# A nanobody at the surface of barstar

A tryptophan on a loop was the landmark of this site, which also took in an arginine, helical methionines and several acidic side chains. The target was barstar, the barnase inhibitor, from Micromonosporaceae.

Target sequence: MADDEDLPVLVVDGAAFSDLEGFAREISKLIPYGGTWNGNLNDFDGLLRGKWGPFPEGGWVFRWVNSDLSRTALGYEATAVWREGLRRRCHPSHREGLEADIAAARRGEGETLFDMIVEMIRAHGAGGEEWEDNVVLELV

Starting nanobody: DVQLVESGGGLVQPGGSLRLSCAASESTFGKHKMAWYRQGPGEQRELVAVINRWGLPNYADSVKGRFTISRDNAKNMVYLLMSNLRPEDTAVYYCNRLKGGPWGQGTQVTVSS

Folding the sequences together gives this model.
Amino acid sequence: MADDEDLPVLVVDGAAFSDLEGFAREISKLIPYGGTWNGNLNDFDGLLRGKWGPFPEGGWVFRWVNSDLSRTALGYEATAVWREGLRRRCHPSHREGLEADIAAARRGEGETLFDMIVEMIRAHGAGGEEWEDNVVLELV
Amino acid sequence: DVQLVESGGGLVQPGGSLRLSCAASESTFGKHKMAWYRQGPGEQRELVAVINRWGLPNYADSVKGRFTISRDNAKNMVYLLMSNLRPEDTAVYYCNRLKGGPWGQGTQVTVSS
């Protein structure tokens, strides 16, 4: 075992939740000192940013076990529900686009919450825009 | 090959508001996270606000609740609405992608009574 970097491993279990609210509860278990995240995706990217978020600044492994279950739980139906919830805060100039996105999700098209969350995590690791945060995503 | 032009700065009293604009020339603007940075006198440039390609914003703690970042991908524009301004917000403000690149000249914001 050659181990140049021994990063802390934080585990999220896809078998432990079935929607975005549940995902938020699982993420909150990983936040030190009783911190929580309420599932507002506006804040998720900031949680992952080393200087702003609660996770180790030197890097860490995001180990997502049973991730195929998460792909379903955060799939098109959950995505449509999440986008429908955005209607209450959507500027009128963006409503046509939002409705198109909702319809696409209802047809099983476009990006899902799972896709968006994975992309957000990967942006903070090797090859991402914020690679210096050194977040290593493992989908198992 | 990105050109960034910041505007909208000025002199404002504490508690006041300003809206900064950033015009970008890059055709792939809408695929990148965009950010506002600021640099006070004698300070390093610091990240203030970020907005991802889905329009989801996040902020440094020092400005959260007072600043709002937004983008208009059709116009290749990024904005920063600053409200309840404080003297410590005085800085040259820059926009850029998070990977960086050539910086624009920035726009000066001065908060003074």
């Amino acid at each position: 075992m050659a181990d140049d970097e021994d990063l802390p491993v934080l585990v999220v279990d896809g078998a432990a939740f079935s929607d975005l609210e549940g995902f938020a509860r699982e993420i909150s278990k990983l936040i030190p000192y009783g911190g929580t995240w309420n599932g507002n995706l506006n804040d998720f990217d900031g949680l992952l940013r080393g200087k702003w978020g609660p996770f180790p600044e030197g890097g860490w492994v995001f180990r997502w076990v049973n991730s195929d279950l998460s792909r379903t739980a955060l799939g098109y139906e959950a995505t449509a529900v999440w986008r429908e919830g955005l209607r209450r805060r959507c500027h009128p100039s963006h409503r046509e686009g939002l409705e198109a996105d909702i319809a696409a999700a209802r047809r099983g098209e476009g990006e899902t919450l799972f896709d968006m969350i994975v992309e957000m995590i990967r942006a903070h690791g090797a090859g991402g825009e914020e690679w210096e945060d050194n977040v290593v995503l493992e989908l198992v | 090959d990105v050109q960034l032009v910041e505007s909208g700065g000025g002199l404002v009293q504490p508690g006041g508001s300003l809206r900064l604009s950033c015009a970008a020339s890059e055709s792939t603007f809408g695929k990148h996270k965009m950010a506002w940075y600021r640099q006070g006198p004698g300070e390093q440039r610091e990240l203030v606000a970020v907005i991802n390609r889905w329009g989801l914003p996040n902020y440094a703690d020092s400005v959260k609740g007072r600043f709002t970042i937004s983008r208009d991908n059709a116009k290749n524009m990024v904005y920063l609405l600053m409200s309840n301004l404080r003297p410590e917000d005085t800085a040259v403000y820059y926009c850029n992608r998070l990977k960086g690149g050539p910086w624009g000249q920035g726009t000066q914001v001065t908060v003074s009574s």

Nothing here was measured in an experiment: both structures and binding effects were computational predictions. Each variant was built on, and compared with, the best design so far, which we will call the template. Numbering is sequential along each chain, rather than by an antibody scheme.

## CDR2 and the target's helices

The first variant combined V50W, W54M and N58T in CDR2, and it scored far below the template. The binder's Val50 had rested against target Arg49, to which its Asn58 was hydrogen-bonded. Its Trp54 had hydrogen-bonded to target Glu111 and lain across Met116, Glu119 and Met120. The variant could not be placed reliably, and no single mutation could be blamed.

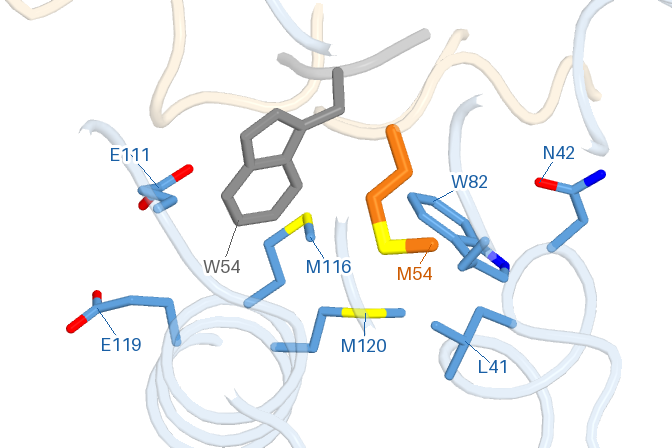
W54M is shown with the old side chain in gray, the new in orange, and target residues, including Glu111, Met116 and Glu119, in blue. Throughout, dashed lines are the polar contacts of just the one model drawn; the description keeps to bonds found in a majority of the models.

Next came R53Y with L56R, also in CDR2, and the calculation strongly disfavored them. The binder's Arg53 had formed salt bridges with target Glu111 and Glu119, while its Leu56 lay against target Leu41 and Asn42. The pair removed a charge from an acidic patch and added one at a partly nonpolar spot, and no dependable pose emerged.

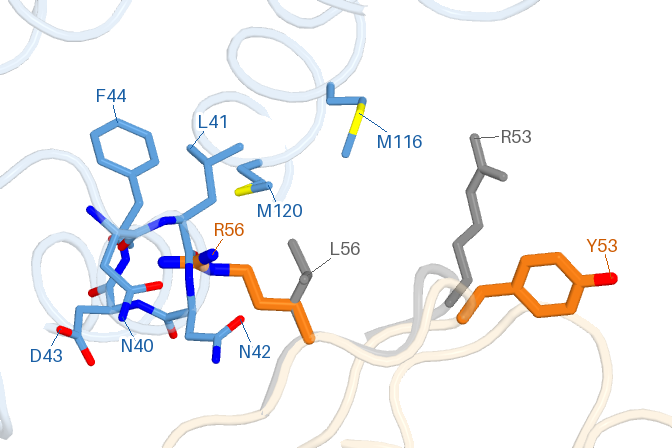
R53Y and L56R are overlaid on the template's pose near target Leu41, Asn42 and Met116.

L56R alone was predicted to be highly deleterious. The binding geometry was again uncertain, even with binder Arg53 intact. A long, charged side chain probably suited the surface by target Leu41 much less than a compact hydrophobic one.

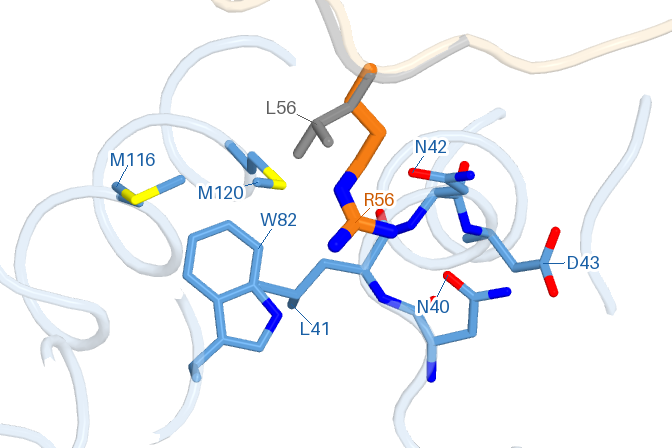
L56R is overlaid on the template's pose beside target Leu41, Asn42, Trp82 and Met120.

## Around the target's Arg49 and Trp52

With N58Y, the modelled interaction got much stronger. The binder's asparagine had touched target Gly46 and Trp52 and hydrogen-bonded to Arg49. Tyrosine spread its ring over target Asp45, Gly46, Arg49 and Trp52, and reached Glu130 with a hydrogen bond. That broad face with a polar tip plausibly explained the gain. In CDR3, binder Lys99 also acquired a salt bridge to target Glu132. This variant became the template.

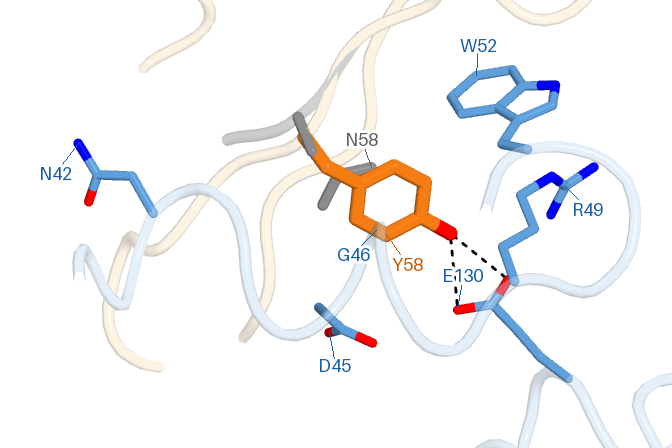
N58Y is shown among target Asp45, Gly46, Arg49, Trp52 and Glu130.

Y58V together with Y59L scored far below that template. The binder's Tyr59 had only grazed target Trp52, whereas its Tyr58 was extensively engaged. Losing the ring at 58 was therefore the likelier cause, although there was no trustworthy pose to inspect.

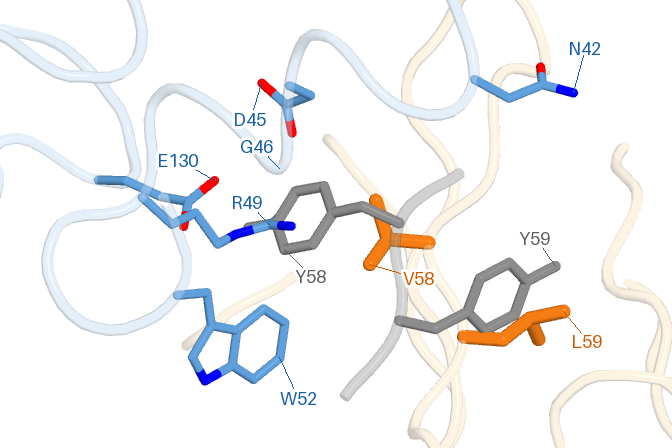
Y58V and Y59L are shown near target Asp45, Arg49 and Trp52.

With Y58A by itself, the modelled interface deteriorated sharply. No convincing placement was found. A methyl group could presumably neither cover the target surface from Asp45 to Trp52 nor replace the hydrogen bond to Glu130, and the template kept its tyrosine.

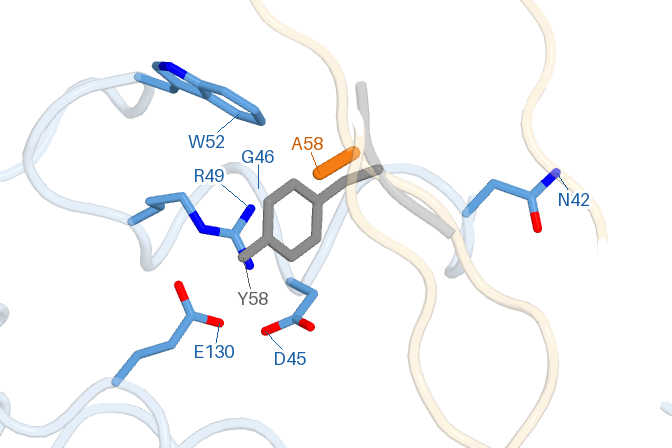
Y58A is shown facing target Asp45, Arg49, Trp52 and Glu130.

The next variant joined H32G in CDR1 to P57G and Y58N in CDR2, and the calculation favored it. Where binder Pro57 had simply leaned on target Asn42, glycine made a backbone hydrogen bond to it. The restored Asn58 hydrogen-bonded to target Asp45 and Arg49, while binder position 32 only brushed target Glu129, before and after. Freedom from the proline ring may have let CDR2 settle differently, but no mutation could be credited separately. All three entered the template.

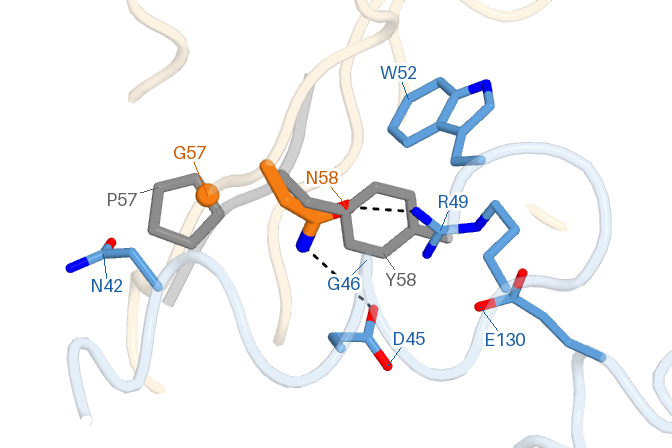
P57G and Y58N are shown with target Asn42, Asp45 and Arg49.

## The target's acidic patches

R53D with Y59D was predicted to be strongly deleterious. The binder's Asp53 lost arginine's salt bridges to target Glu111 and Glu119 and found no lasting partner. Its Asp59 sat close to target Asp43, a like charge. Either mutation could have hurt by bringing negative charge to an acidic surface.

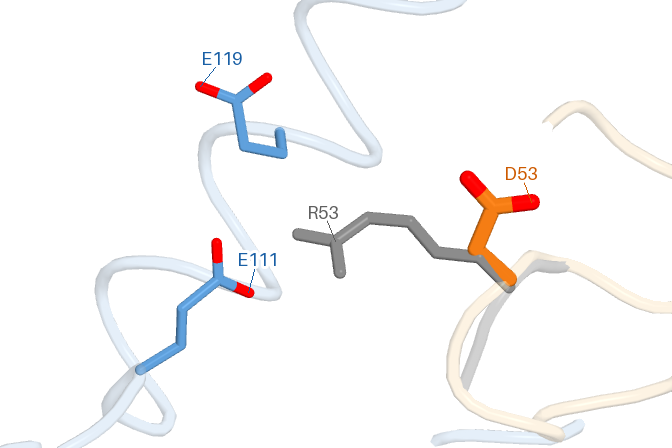
R53D is shown opposite target Glu111 and Glu119.

When R53Q was paired with L98Y in CDR3, the modelled interaction got much weaker. The binder's Gln53 made only glancing contact with target Glu119, while its Tyr98 lay against target Glu130, as leucine had. The missing salt bridges offered the simplest explanation, though a cost from the bulkier tyrosine could not be excluded.

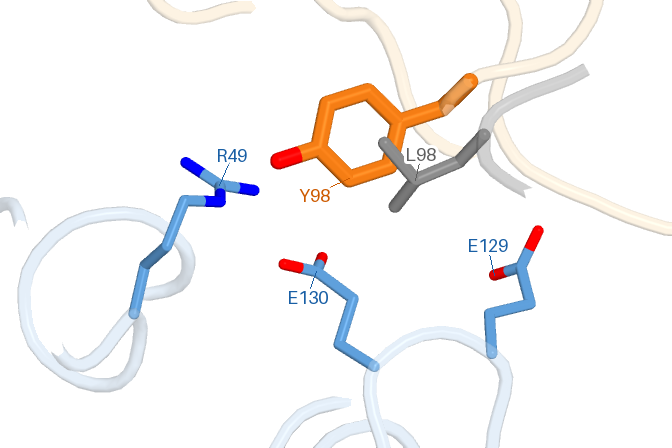
L98Y is shown beside target Arg49, Glu129 and Glu130.

In CDR1, K33Y was predicted to be roughly neutral. The binder's lysine had made salt bridges to target Asp45 and Glu130, but near the positive charge of Arg49. Tyrosine hydrogen-bonded to target Asp45, touched Ala123 and preserved the backbone hydrogen bond to Glu129. The binder's Asn52 also gained a hydrogen bond to target Asp45. New contacts and reduced repulsion apparently offset the lost charge pairing, and the template retained lysine.

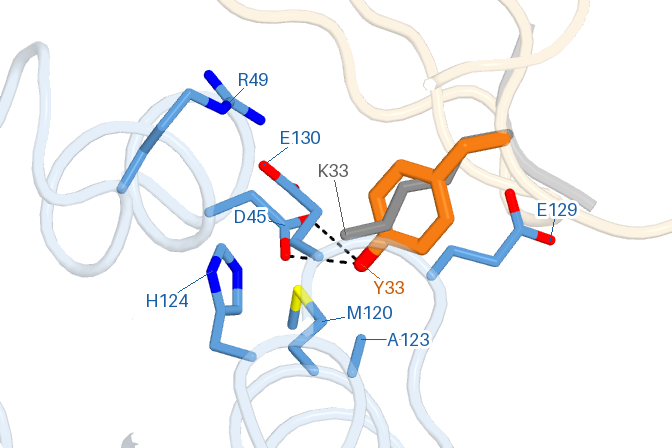
K33Y is shown among target Asp45, Arg49, Ala123, Glu129 and Glu130.

R53K scored about level with the template and was not carried forward. Lysine kept the salt bridge to target Glu119 and gave up the one to Glu111. This suggested that a positive charge mattered more here than the particular shape of arginine.

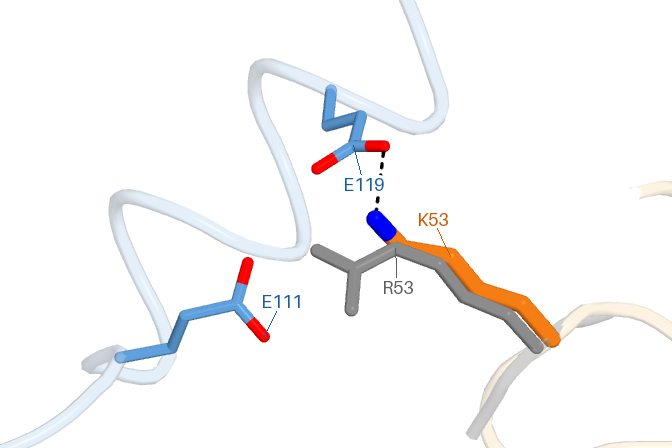
R53K is shown with target Glu111 and Glu119.

## Where CDR2 and CDR3 met the target

With N58Y, Y59W and L98Y combined, the modelled interface deteriorated greatly. The binder's Tyr58 touched target Asp45 and Arg49 but lacked asparagine's hydrogen bonds to them, and its Trp59 made no consistent contact. The binder also lost the contacts of its framework Leu47 with target Trp52 and of its Val50 with target Arg49. A new hydrogen bond from binder Tyr98 to target Glu130 evidently did not compensate.

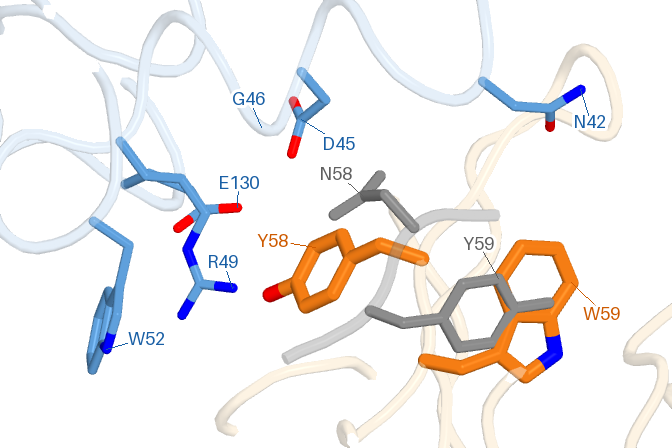
N58Y and Y59W are shown near target Asp45, Arg49 and Trp52.

W54M, now on its own, was heavily disfavored by the calculation. The complex could not be modelled with confidence. Methionine is hydrophobic, but it lacks both the flat ring that had covered target Met116 and Glu119 and the ring NH that could bond to Glu111. Hydrophobic character alone seemed insufficient here.

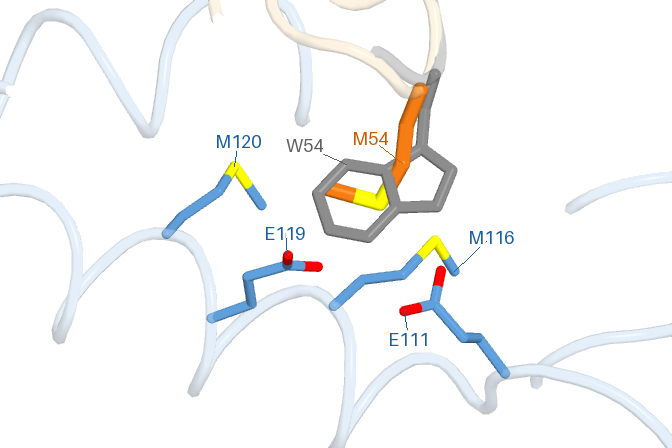
W54M is shown against target Glu111, Met116, Glu119 and Met120.

N58Y was then tried alone on the current template, and it scored far below it. Tyrosine again contacted target Asp45, Gly46 and Trp52 and hydrogen-bonded to Glu130. However, asparagine's hydrogen bonds were gone, and neither the ring nor binder Val50 rested on target Arg49.

Recall that this same mutation had been strongly favored when the binder carried His32 and Pro57. With glycines at those positions, the preference reversed. Perhaps the neighboring Gly57 allowed a loop shape that suited asparagine, although the contacts only partly explained so large a swing.

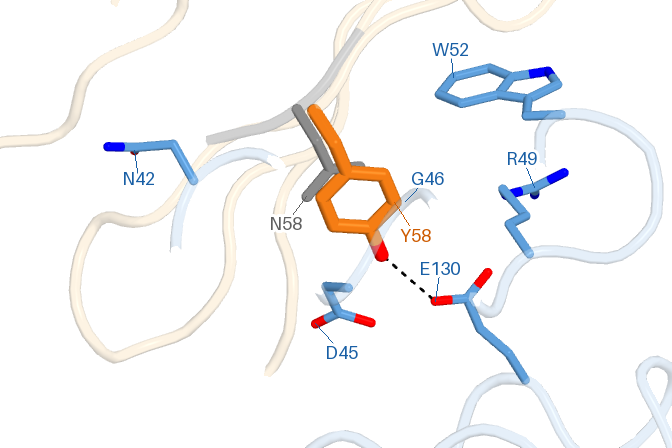
N58Y is shown with target Asp45, Gly46, Arg49, Trp52 and Glu130.

Y59Q with L98I was predicted to be beneficial, and both mutations were kept. The binder's Ile98 touched target Glu129 as well as Glu130, while its Gln59, like the tyrosine before it, only skimmed target Trp52. Elsewhere, binder Lys33 gained a hydrogen bond to target His124, binder Leu56 reached target Met120, and binder Asn58 bonded to the backbone of target Asn42. The salt bridge from binder Lys99 to target Glu132 was lost. These scattered changes suggested a small resettling of the interface, attributable to either mutation or both.

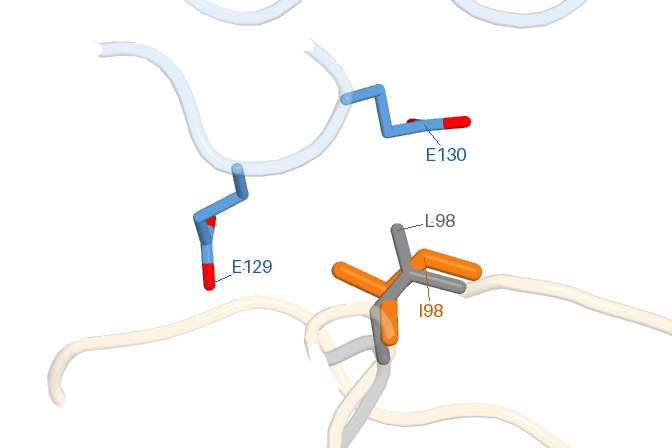
L98I is shown beside target Glu129 and Glu130.

## The whole interface

That last variant was the best overall, differing from the start by H32G, P57G, Y59Q and L98I. It scored far above the starting nanobody, and its interface was predicted with confidence.

Final sequence: DVQLVESGGGLVQPGGSLRLSCAASESTFGKGKMAWYRQGPGEQRELVAVINRWGLGNQADSVKGRFTISRDNAKNMVYLLMSNLRPEDTAVYYCNRIKGGPWGQGTQVTVSS

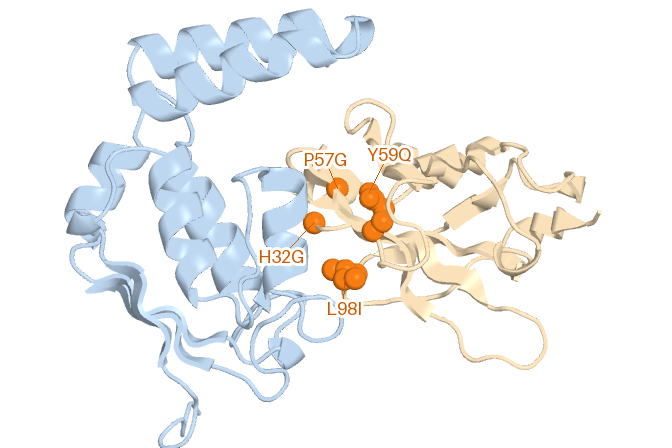
The final complex is shown with the target in pale blue, the binder in pale orange, and the side chains that differ from the start as orange spheres.

So what did this target want from a binder? The predictions favored an interface built around CDR2. They preferred tryptophan at binder position 54, against target Glu111, Met116 and Glu119, and leucine at binder position 56, among target Leu41, Trp82 and Met120. A positive side chain, arginine or lysine, suited binder position 53 opposite the target's glutamates. In CDR1, position 33 accepted lysine or tyrosine, each of which engaged target Asp45 and Glu129.

Binder position 58 had to be chosen with its background. The calculation favored tyrosine alongside His32 and Pro57, but preferred the combination of a hydrogen-bonding asparagine with glycines at 32 and 57. It also favored glutamine at 59 and isoleucine at 98 as a pair.

The predictions argued against methionine at binder position 54, arginine at 56 and alanine at 58. Less certainly, because these came only in combinations, they disfavored removing the positive charge at 53, placing an acid near target Asp43, and enlarging binder position 98 to tyrosine.